User: The target is a rhodanese-like domain-containing protein from Arcticibacter tournemirensis.

Target sequence: MRKTLSILVIVLIAALNSNAQLQKRYQLKKDPWNKDELIDPATLAALIKNPKASKPIIFNIGVVENIKGARHIGKASDKENLEQFRKALSSIPKSNSIVVYCGCCPFDRCPNIRPAFEMLKTQGFKNGKLLNLPTNIKVDWIDKGYPIE

Starting binder: MEIPDELYQDMQEALYKKGLWVPFFDIAEMLEEFFEEKGVKDLKEALEKMRENFDELYRRFREKGYKPSKENLREVFEKVYEKWMRKIEEEEQ

Computed backbone of the complex, before any changes:
Amino acid sequence: MRKTLSILVIVLIAALNSNAQLQKRYQLKKDPWNKDELIDPATLAALIKNPKASKPIIFNIGVVENIKGARHIGKASDKENLEQFRKALSSIPKSNSIVVYCGCCPFDRCPNIRPAFEMLKTQGFKNGKLLNLPTNIKVDWIDKGYPIE
Amino acid sequence: MEIPDELYQDMQEALYKKGLWVPFFDIAEMLEEFFEEKGVKDLKEALEKMRENFDELYRRFREKGYKPSKENLREVFEKVYEKWMRKIEEEEQ
Repeated sequence: MRKTLSILVIVLIAALNSNAQLQKRYQLKKDPWNKDELIDPATLAALIKNPKASKPIIFNIGVVENIKGARHIGKASDKENLEQFRKALSSIPKSNSIVVYCGCCPFDRCPNIRPAFEMLKTQGFKNGKLLNLPTNIKVDWIDKGYPIE
Repeated sequence: MEIPDELYQDMQEALYKKGLWVPFFDIAEMLEEFFEEKGVKDLKEALEKMRENFDELYRRFREKGYKPSKENLREVFEKVYEKWMRKIEEEEQ
């Protein structure tokens, strides 16, 4: 019984270590943003719901649902969509509040977030923020009852 | 070998257009496990194995709790296969 239990524990530990190595592989990339360049879903939703609030311009740079009032660009990892995003930004004052989101997955793992963030930086936007969706748009926005189109 | 994240996003988009919301990492983890089990060496072989083993991958989607129709999932796989094989052929020219 003790030897059988030890083998089971060793197998469980090996399985846990394999999953941890997969998560570490996906988390080795350094994030180019600071915490103050993130906006929480509840905060953005409150801005959208408040008719007197100064609302950021919201860009959907992914493949999932539009947040209410969002301008749809599509996958920022696509060169044509990234160019459309650049063109849209070129007509916006650099001081404007901008929020971009992806929604497929944890926001920091989305293949669209880094191209969109770099575009905000290269275009000189100082008030650009990333919507912090820690799981995906369904869990962190839609299921919370936040405004969608 | 490394599969581009864009491929997994293309699958998610195609599934979403068929009315099925599947998390990105559920797609990525399932396919990476499958490719590792099959000993896949490059992207072209990965695409061929996905097509050759559709019934197995359909069962894996069902085991994760997703309920696509078999026809809809086949169309998703074919759309992704056609796009990425075309990209490989264009790069070889």

Expert: All structures and binding effects here come from computed predictions of the complex, not from measurements.

User: What does p.Asp5Lys do? Binder Asp5, in helix 1, rests against target Pro111.

Expert: Predicted binding is reduced, so the starting design remains the baseline. No reliable pose emerges; the reversed charge may suit this basic target surface poorly.

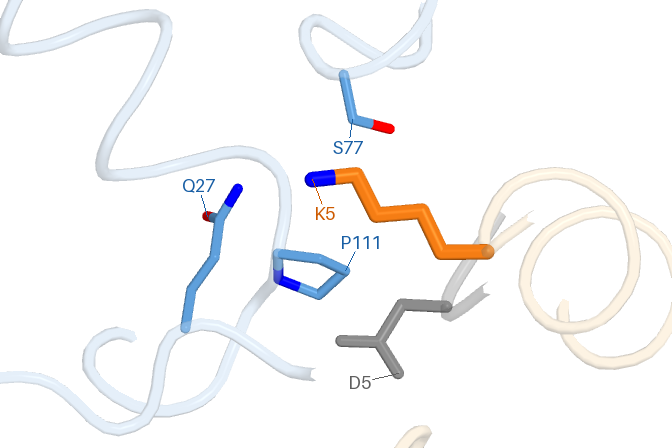
Binder p.Asp5Lys, old side chain gray and new orange, with target Gln27, Ser77 and Pro111 in blue. Only one of the repeated predictions is pictured each time, with dashes for its possible hydrogen bonds; only those that persist from model to model count as bonds in the text.

User: And p.Phe24Met, in helix 2? The phenylalanine lies against target Cys104 and Cys105.

Expert: The modelled interaction gets much stronger, making this the baseline. Met24 keeps both contacts and adds a backbone-to-backbone hydrogen bond with target Cys104. Its flexible side chain probably lets the main chains approach.

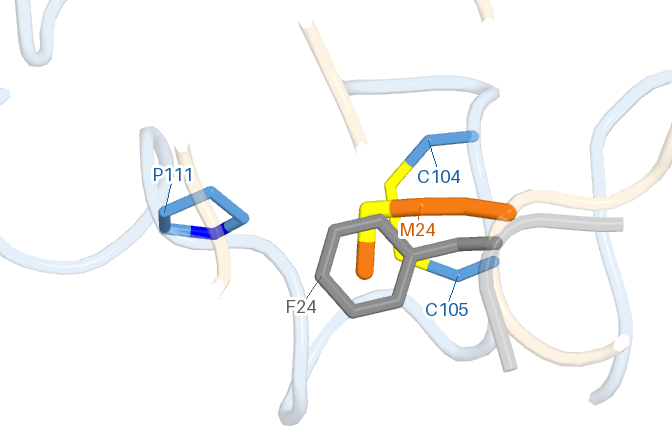
Binder p.Phe24Met with target Cys104, Cys105 and Pro111.

User: What about p.Tyr8Phe with p.Glu13Lys? In helix 1, Tyr8 grazes target Arg25, while Glu13 touches target Val63 and forms a salt bridge with Lys75.

Expert: The predicted effect is strongly negative. Phe8 has no stable contact, and Lys13 still meets Val63 but loses the bridge. Repulsion from target Lys75 is plausible, though neither substitution is isolated.

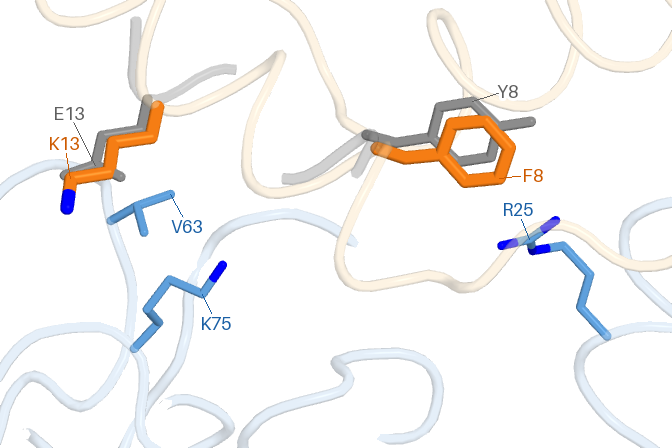
Binder p.Glu13Lys and p.Tyr8Phe with target Arg25, Val63 and Lys75.

User: Baseline Glu6, in helix 1, contacts target Pro111. How does p.Glu6Trp fare?

Expert: It is predicted to destabilize the complex. Trp6 only brushes target Lys75 and Ser77, the binder shifts, and its Glu13 loses the salt bridge. The bulky ring may displace the helix.

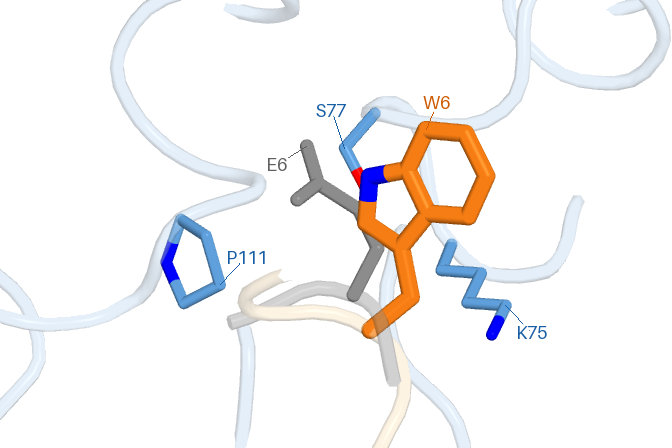
Binder p.Glu6Trp with target Lys75, Ser77 and Pro111.

User: This round combines p.Tyr8Leu with p.Ala28Lys and p.Glu36Gly in helix 2. Tyr8 and Ala28 skim target Arg25; Glu36 has no regular partner.

Expert: The modelled interaction gets weaker. None of the new residues holds a target contact, the pose moves, and binder Glu6 leaves target Pro111. These contacts don't single out a cause.

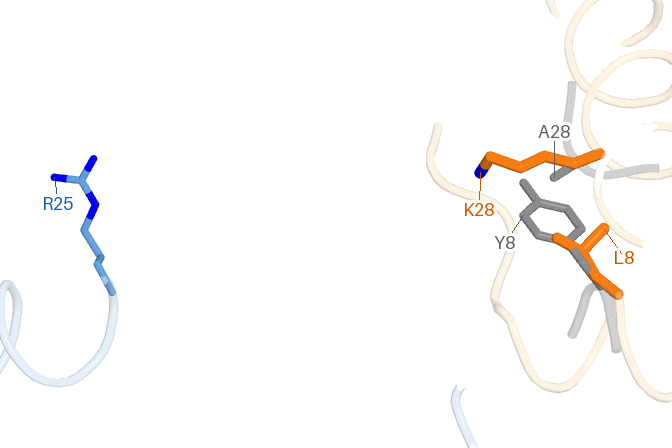
Binder p.Ala28Lys and p.Tyr8Leu with target Arg25.

User: What of p.Gln9Ser with p.Phe25Tyr? Gln9, in helix 1, touches target Val63 and Pro111 and hydrogen-bonds to Asn112. Phe25, in helix 2, leans on target Arg109.

Expert: Predicted binding is greatly reduced, with no dependable pose. Serine may be too short to reach target Asn112, but the added tyrosine hydroxyl could also matter.

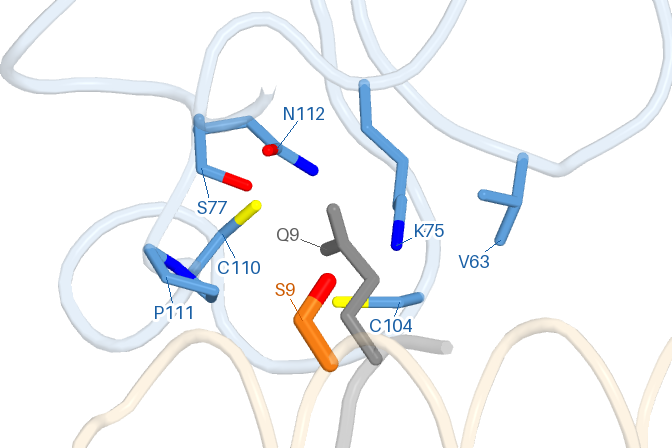
Binder p.Gln9Ser with target Val63, Pro111 and Asn112.

User: And p.Asp5His with p.Trp21Gln? Baseline Asp5 touches target Pro111 and forms salt bridges with Arg25 and Lys29. Trp21, in a binder loop, lies against target Asn136 and Lys138.

Expert: The pair is predicted to destabilize the complex severely. The binder's placement becomes uncertain, perhaps because it gives up both a negative charge and a broad aromatic surface.

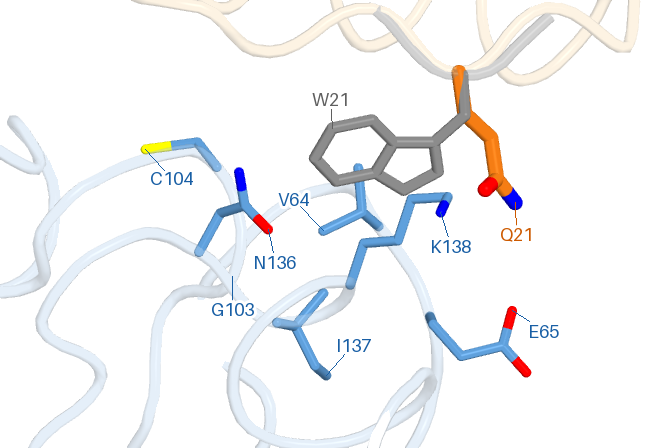
Binder p.Trp21Gln, overlaid on the baseline pose, with target Asn136 and Lys138.

User: How about p.Asp5Ala, p.Phe25Lys and p.Lys83Met? Asp5 has those salt bridges, Phe25 meets target Arg109, and Lys83, in helix 4, sits near the like-charged target Lys75.

Expert: The predicted effect is very negative, and no pose is trustworthy. Losing the acid and putting lysine near target Arg109 may outweigh any relief of repulsion at binder position 83.

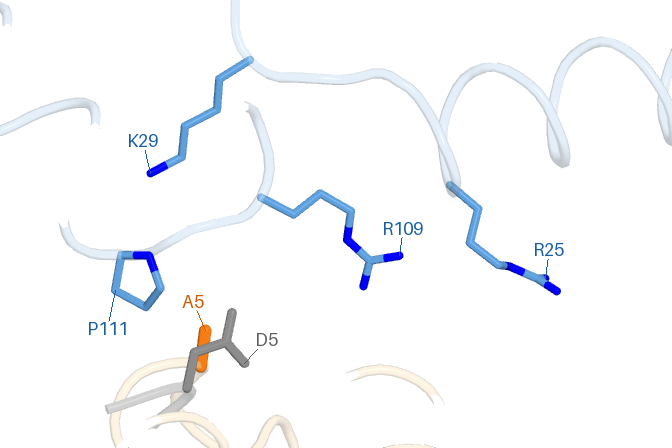
Binder p.Asp5Ala with target Arg25, Lys29, Arg109 and Pro111.

User: Next is p.Gln9Phe with p.Pro23Asp. Gln9 hydrogen-bonds to target Asn112, and the binder's loop residue Pro23 grazes target Cys104 and Asn136.

Expert: The modelled interaction gets much weaker, without a settled arrangement. Phenylalanine cannot supply that hydrogen bond, and removing proline may loosen the loop; either could contribute.

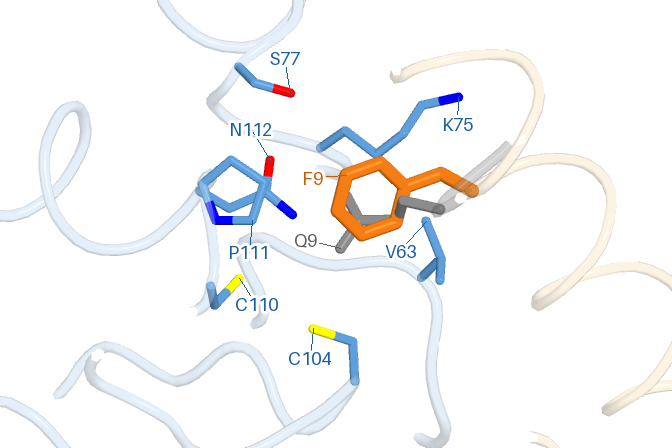
Binder p.Gln9Phe with target Val63, Pro111 and Asn112.

User: What happens with p.Glu6Tyr and p.Phe25Tyr? The old residues contact target Pro111 and Arg109, respectively.

Expert: Predicted binding is sharply reduced, and the new contacts cannot be read reliably. Both rounds containing Tyr25 fare poorly, but neither separates it from its companion substitution.

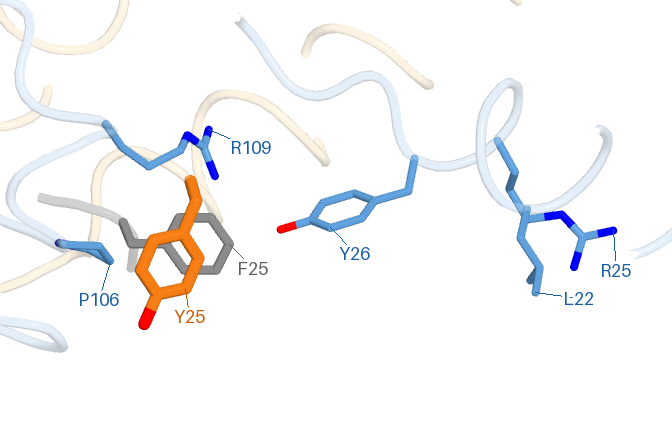
Binder p.Phe25Tyr with target Tyr26, Pro106 and Arg109.

User: And p.Glu13Tyr alone, where the glutamate touches target Val63 and pairs with Lys75?

Expert: It has a large negative predicted effect. Tyr13 keeps Val63 but loses the salt bridge. Binder Gln12 and Tyr16 leave target Val64, and binder Met24 loses its hydrogen bond. Together with the Lys13 variant, this suggests that position 13 needs its negative charge.

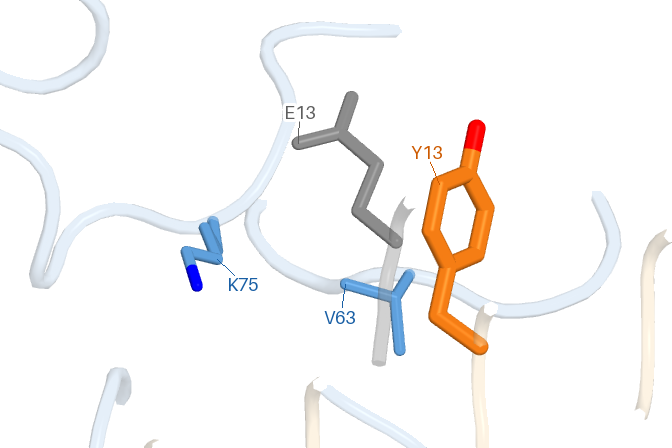
Binder p.Glu13Tyr with target Val63 and Lys75.

User: What does p.Gln9Pro do to the glutamine's site among target Val63, Pro111 and Asn112?

Expert: It is predicted to destabilize the complex greatly, leaving no credible pose. Like serine and phenylalanine, proline lacks glutamine's long polar reach, and it may also distort helix 1.

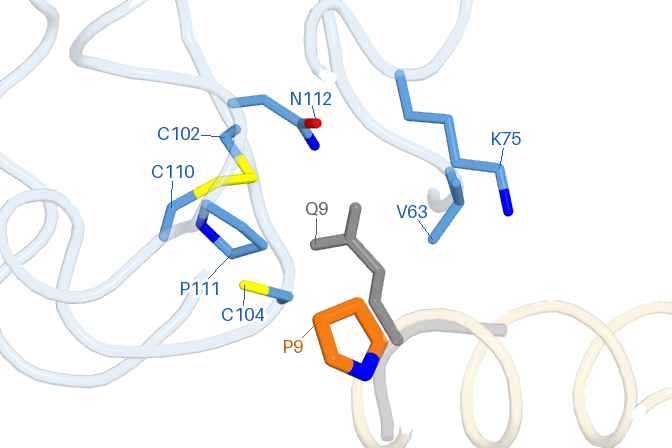
Binder p.Gln9Pro, overlaid on the baseline pose, with target Val63, Pro111 and Asn112.

User: Consider p.Asp5Tyr, p.Asp10Val and p.Lys83Tyr. Asp5 pairs with target Arg25 and Lys29. Asp10, in helix 1, pairs with target Lys75, which binder Lys83 also approaches.

Expert: The modelled interaction gets far weaker, and the binder's position is unresolved. Removing two acids that face basic residues is a likely cause, though individual effects are unknown.

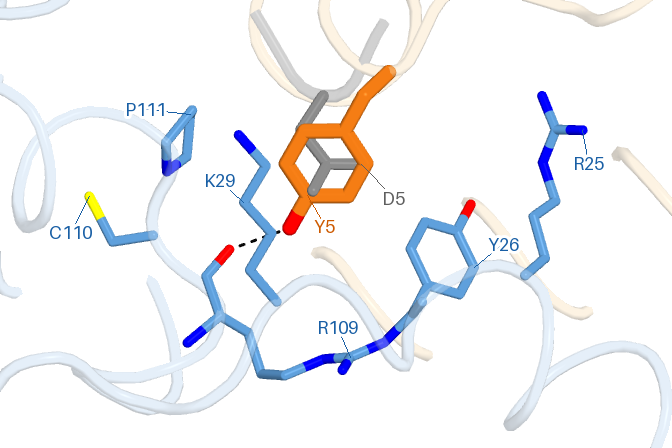
Binder p.Asp5Tyr with target Arg25, Lys29 and Pro111.

User: What about p.Gln12Met with p.Met24Phe? Gln12, in helix 1, touches target Val64 and Cys104, and Met24 touches target Cys104 and Cys105. Both hydrogen-bond to the Cys104 backbone.

Expert: Predicted binding is much reduced, with no reliable pose. Undoing the earlier gain at position 24 may explain this, but the part played by Met12 is unclear.

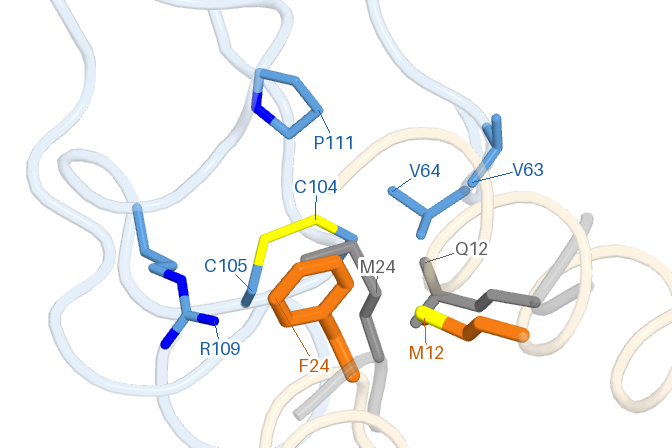
Binder p.Met24Phe and p.Gln12Met with target Val64, Cys104 and Cys105.

User: And p.Gln12Met with p.Phe25Ile and p.Phe34Leu? Gln12 has those same contacts, Phe25 meets target Arg109, and Phe34, in helix 2, has no lasting target contact.

Expert: The predicted effect is positive, and all three join the baseline. In a shifted pose, Met12 touches target Cys104 without the hydrogen bond, while Ile25 reaches target Cys105, Pro106 and Arg109. Branched isoleucine may fit this loop better than a ring, although the credit cannot be divided.

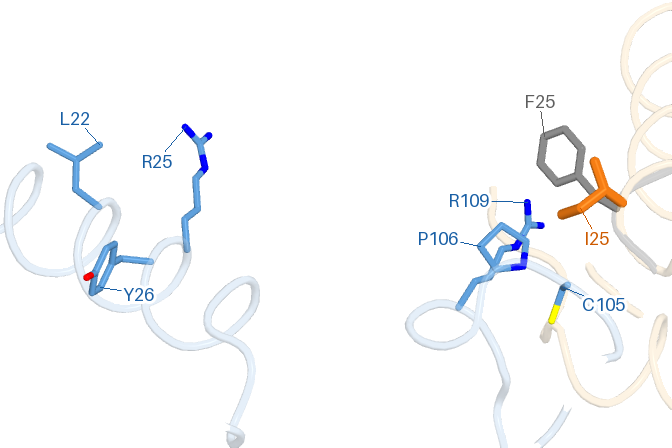
Binder p.Phe25Ile with target Cys105, Pro106 and Arg109.

User: How do p.Gln9Glu and p.Phe35Tyr fare? Gln9 now touches target Val63, Lys75 and Pro111 and hydrogen-bonds to Asn112. Phe35, in helix 2, has no consistent target partner.

Expert: Predicted binding is improved, and both are carried forward. Glu9 keeps the same contacts, Tyr35 gains none, and binder Tyr16 and Trp21 now meet target Val64. Glutamate preserves glutamine's shape and may attract target Lys75, but no salt bridge appears and Tyr35 could contribute indirectly.

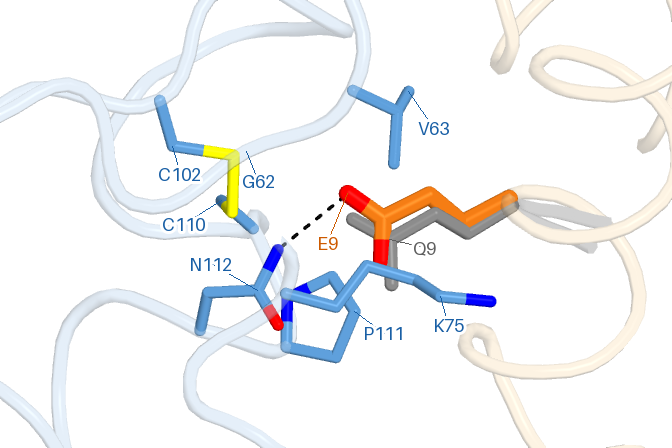
Binder p.Gln9Glu with target Val63, Lys75, Pro111 and Asn112.

User: What of p.Asp5Ser, p.Pro23Glu and p.Ala28Leu? Asp5 now touches target Pro111 and forms a salt bridge with Arg109. Pro23 brushes target Cys104 and Asn136, and Ala28 skims target Arg109.

Expert: The modelled interaction gets much weaker, so the baseline stands. No clear pose emerges. Losing the salt bridge is a plausible cause, consistent with every other Asp5 replacement, though the companion substitutions may share responsibility.

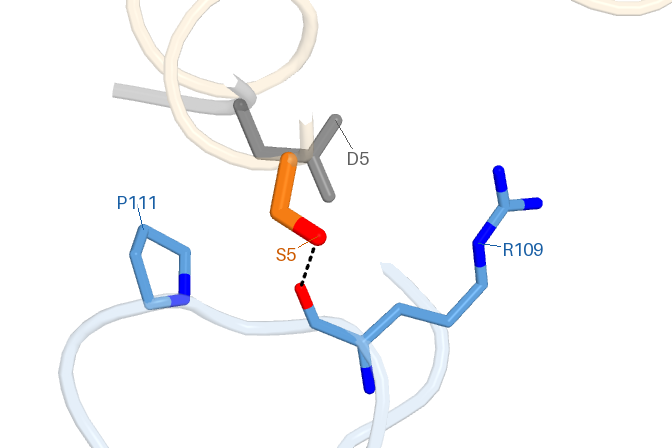
Binder p.Asp5Ser with target Arg109 and Pro111.

User: Which design is best overall, and what does this target want?

Expert: The best carries p.Gln9Glu, p.Gln12Met, p.Phe24Met, p.Phe25Ile, p.Phe34Leu and p.Phe35Tyr. Its predicted binding is greatly improved over the start, with a confidently modelled interface.

Final binder: MEIPDELYEDMMEALYKKGLWVPMIDIAEMLEELYEEKGVKDLKEALEKMRENFDELYRRFREKGYKPSKENLREVFEKVYEKWMRKIEEEEQ

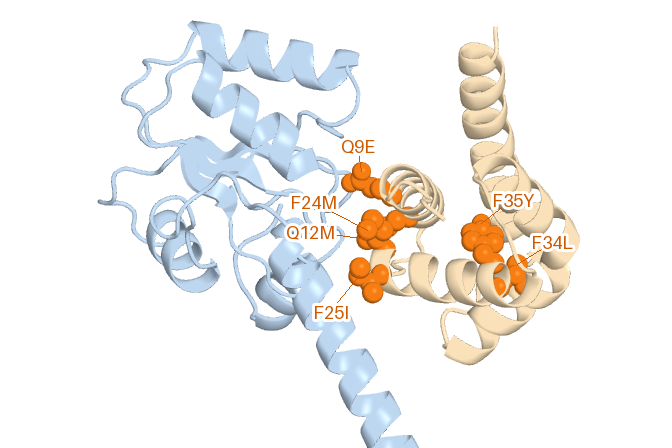
The final complex, target pale blue and binder pale orange, with substituted side chains as orange spheres.

The predictions favor an acidic helix 1, with Asp5 pairing with target Arg109, and Asp10 and Glu13 with target Lys75. Binder Glu6 rests on target Pro111, and position 9 suits a long polar side chain, glutamate or glutamine, that reaches target Asn112.

Along the target loop from Cys104 to Pro106, they favor nonaromatic hydrophobic residues. Binder Met24 has the clearest support, while Met12 and Ile25 are supported only as part of a group. The binder's aromatic Tyr16 and Trp21 cover target Val64 and Glu65, with Trp21 extending to target Asn136 and Lys138.

The predictions argue against removing the acids at binder positions 5 and 13, placing bulky rings at 6, putting proline at 9, or restoring phenylalanine at 24.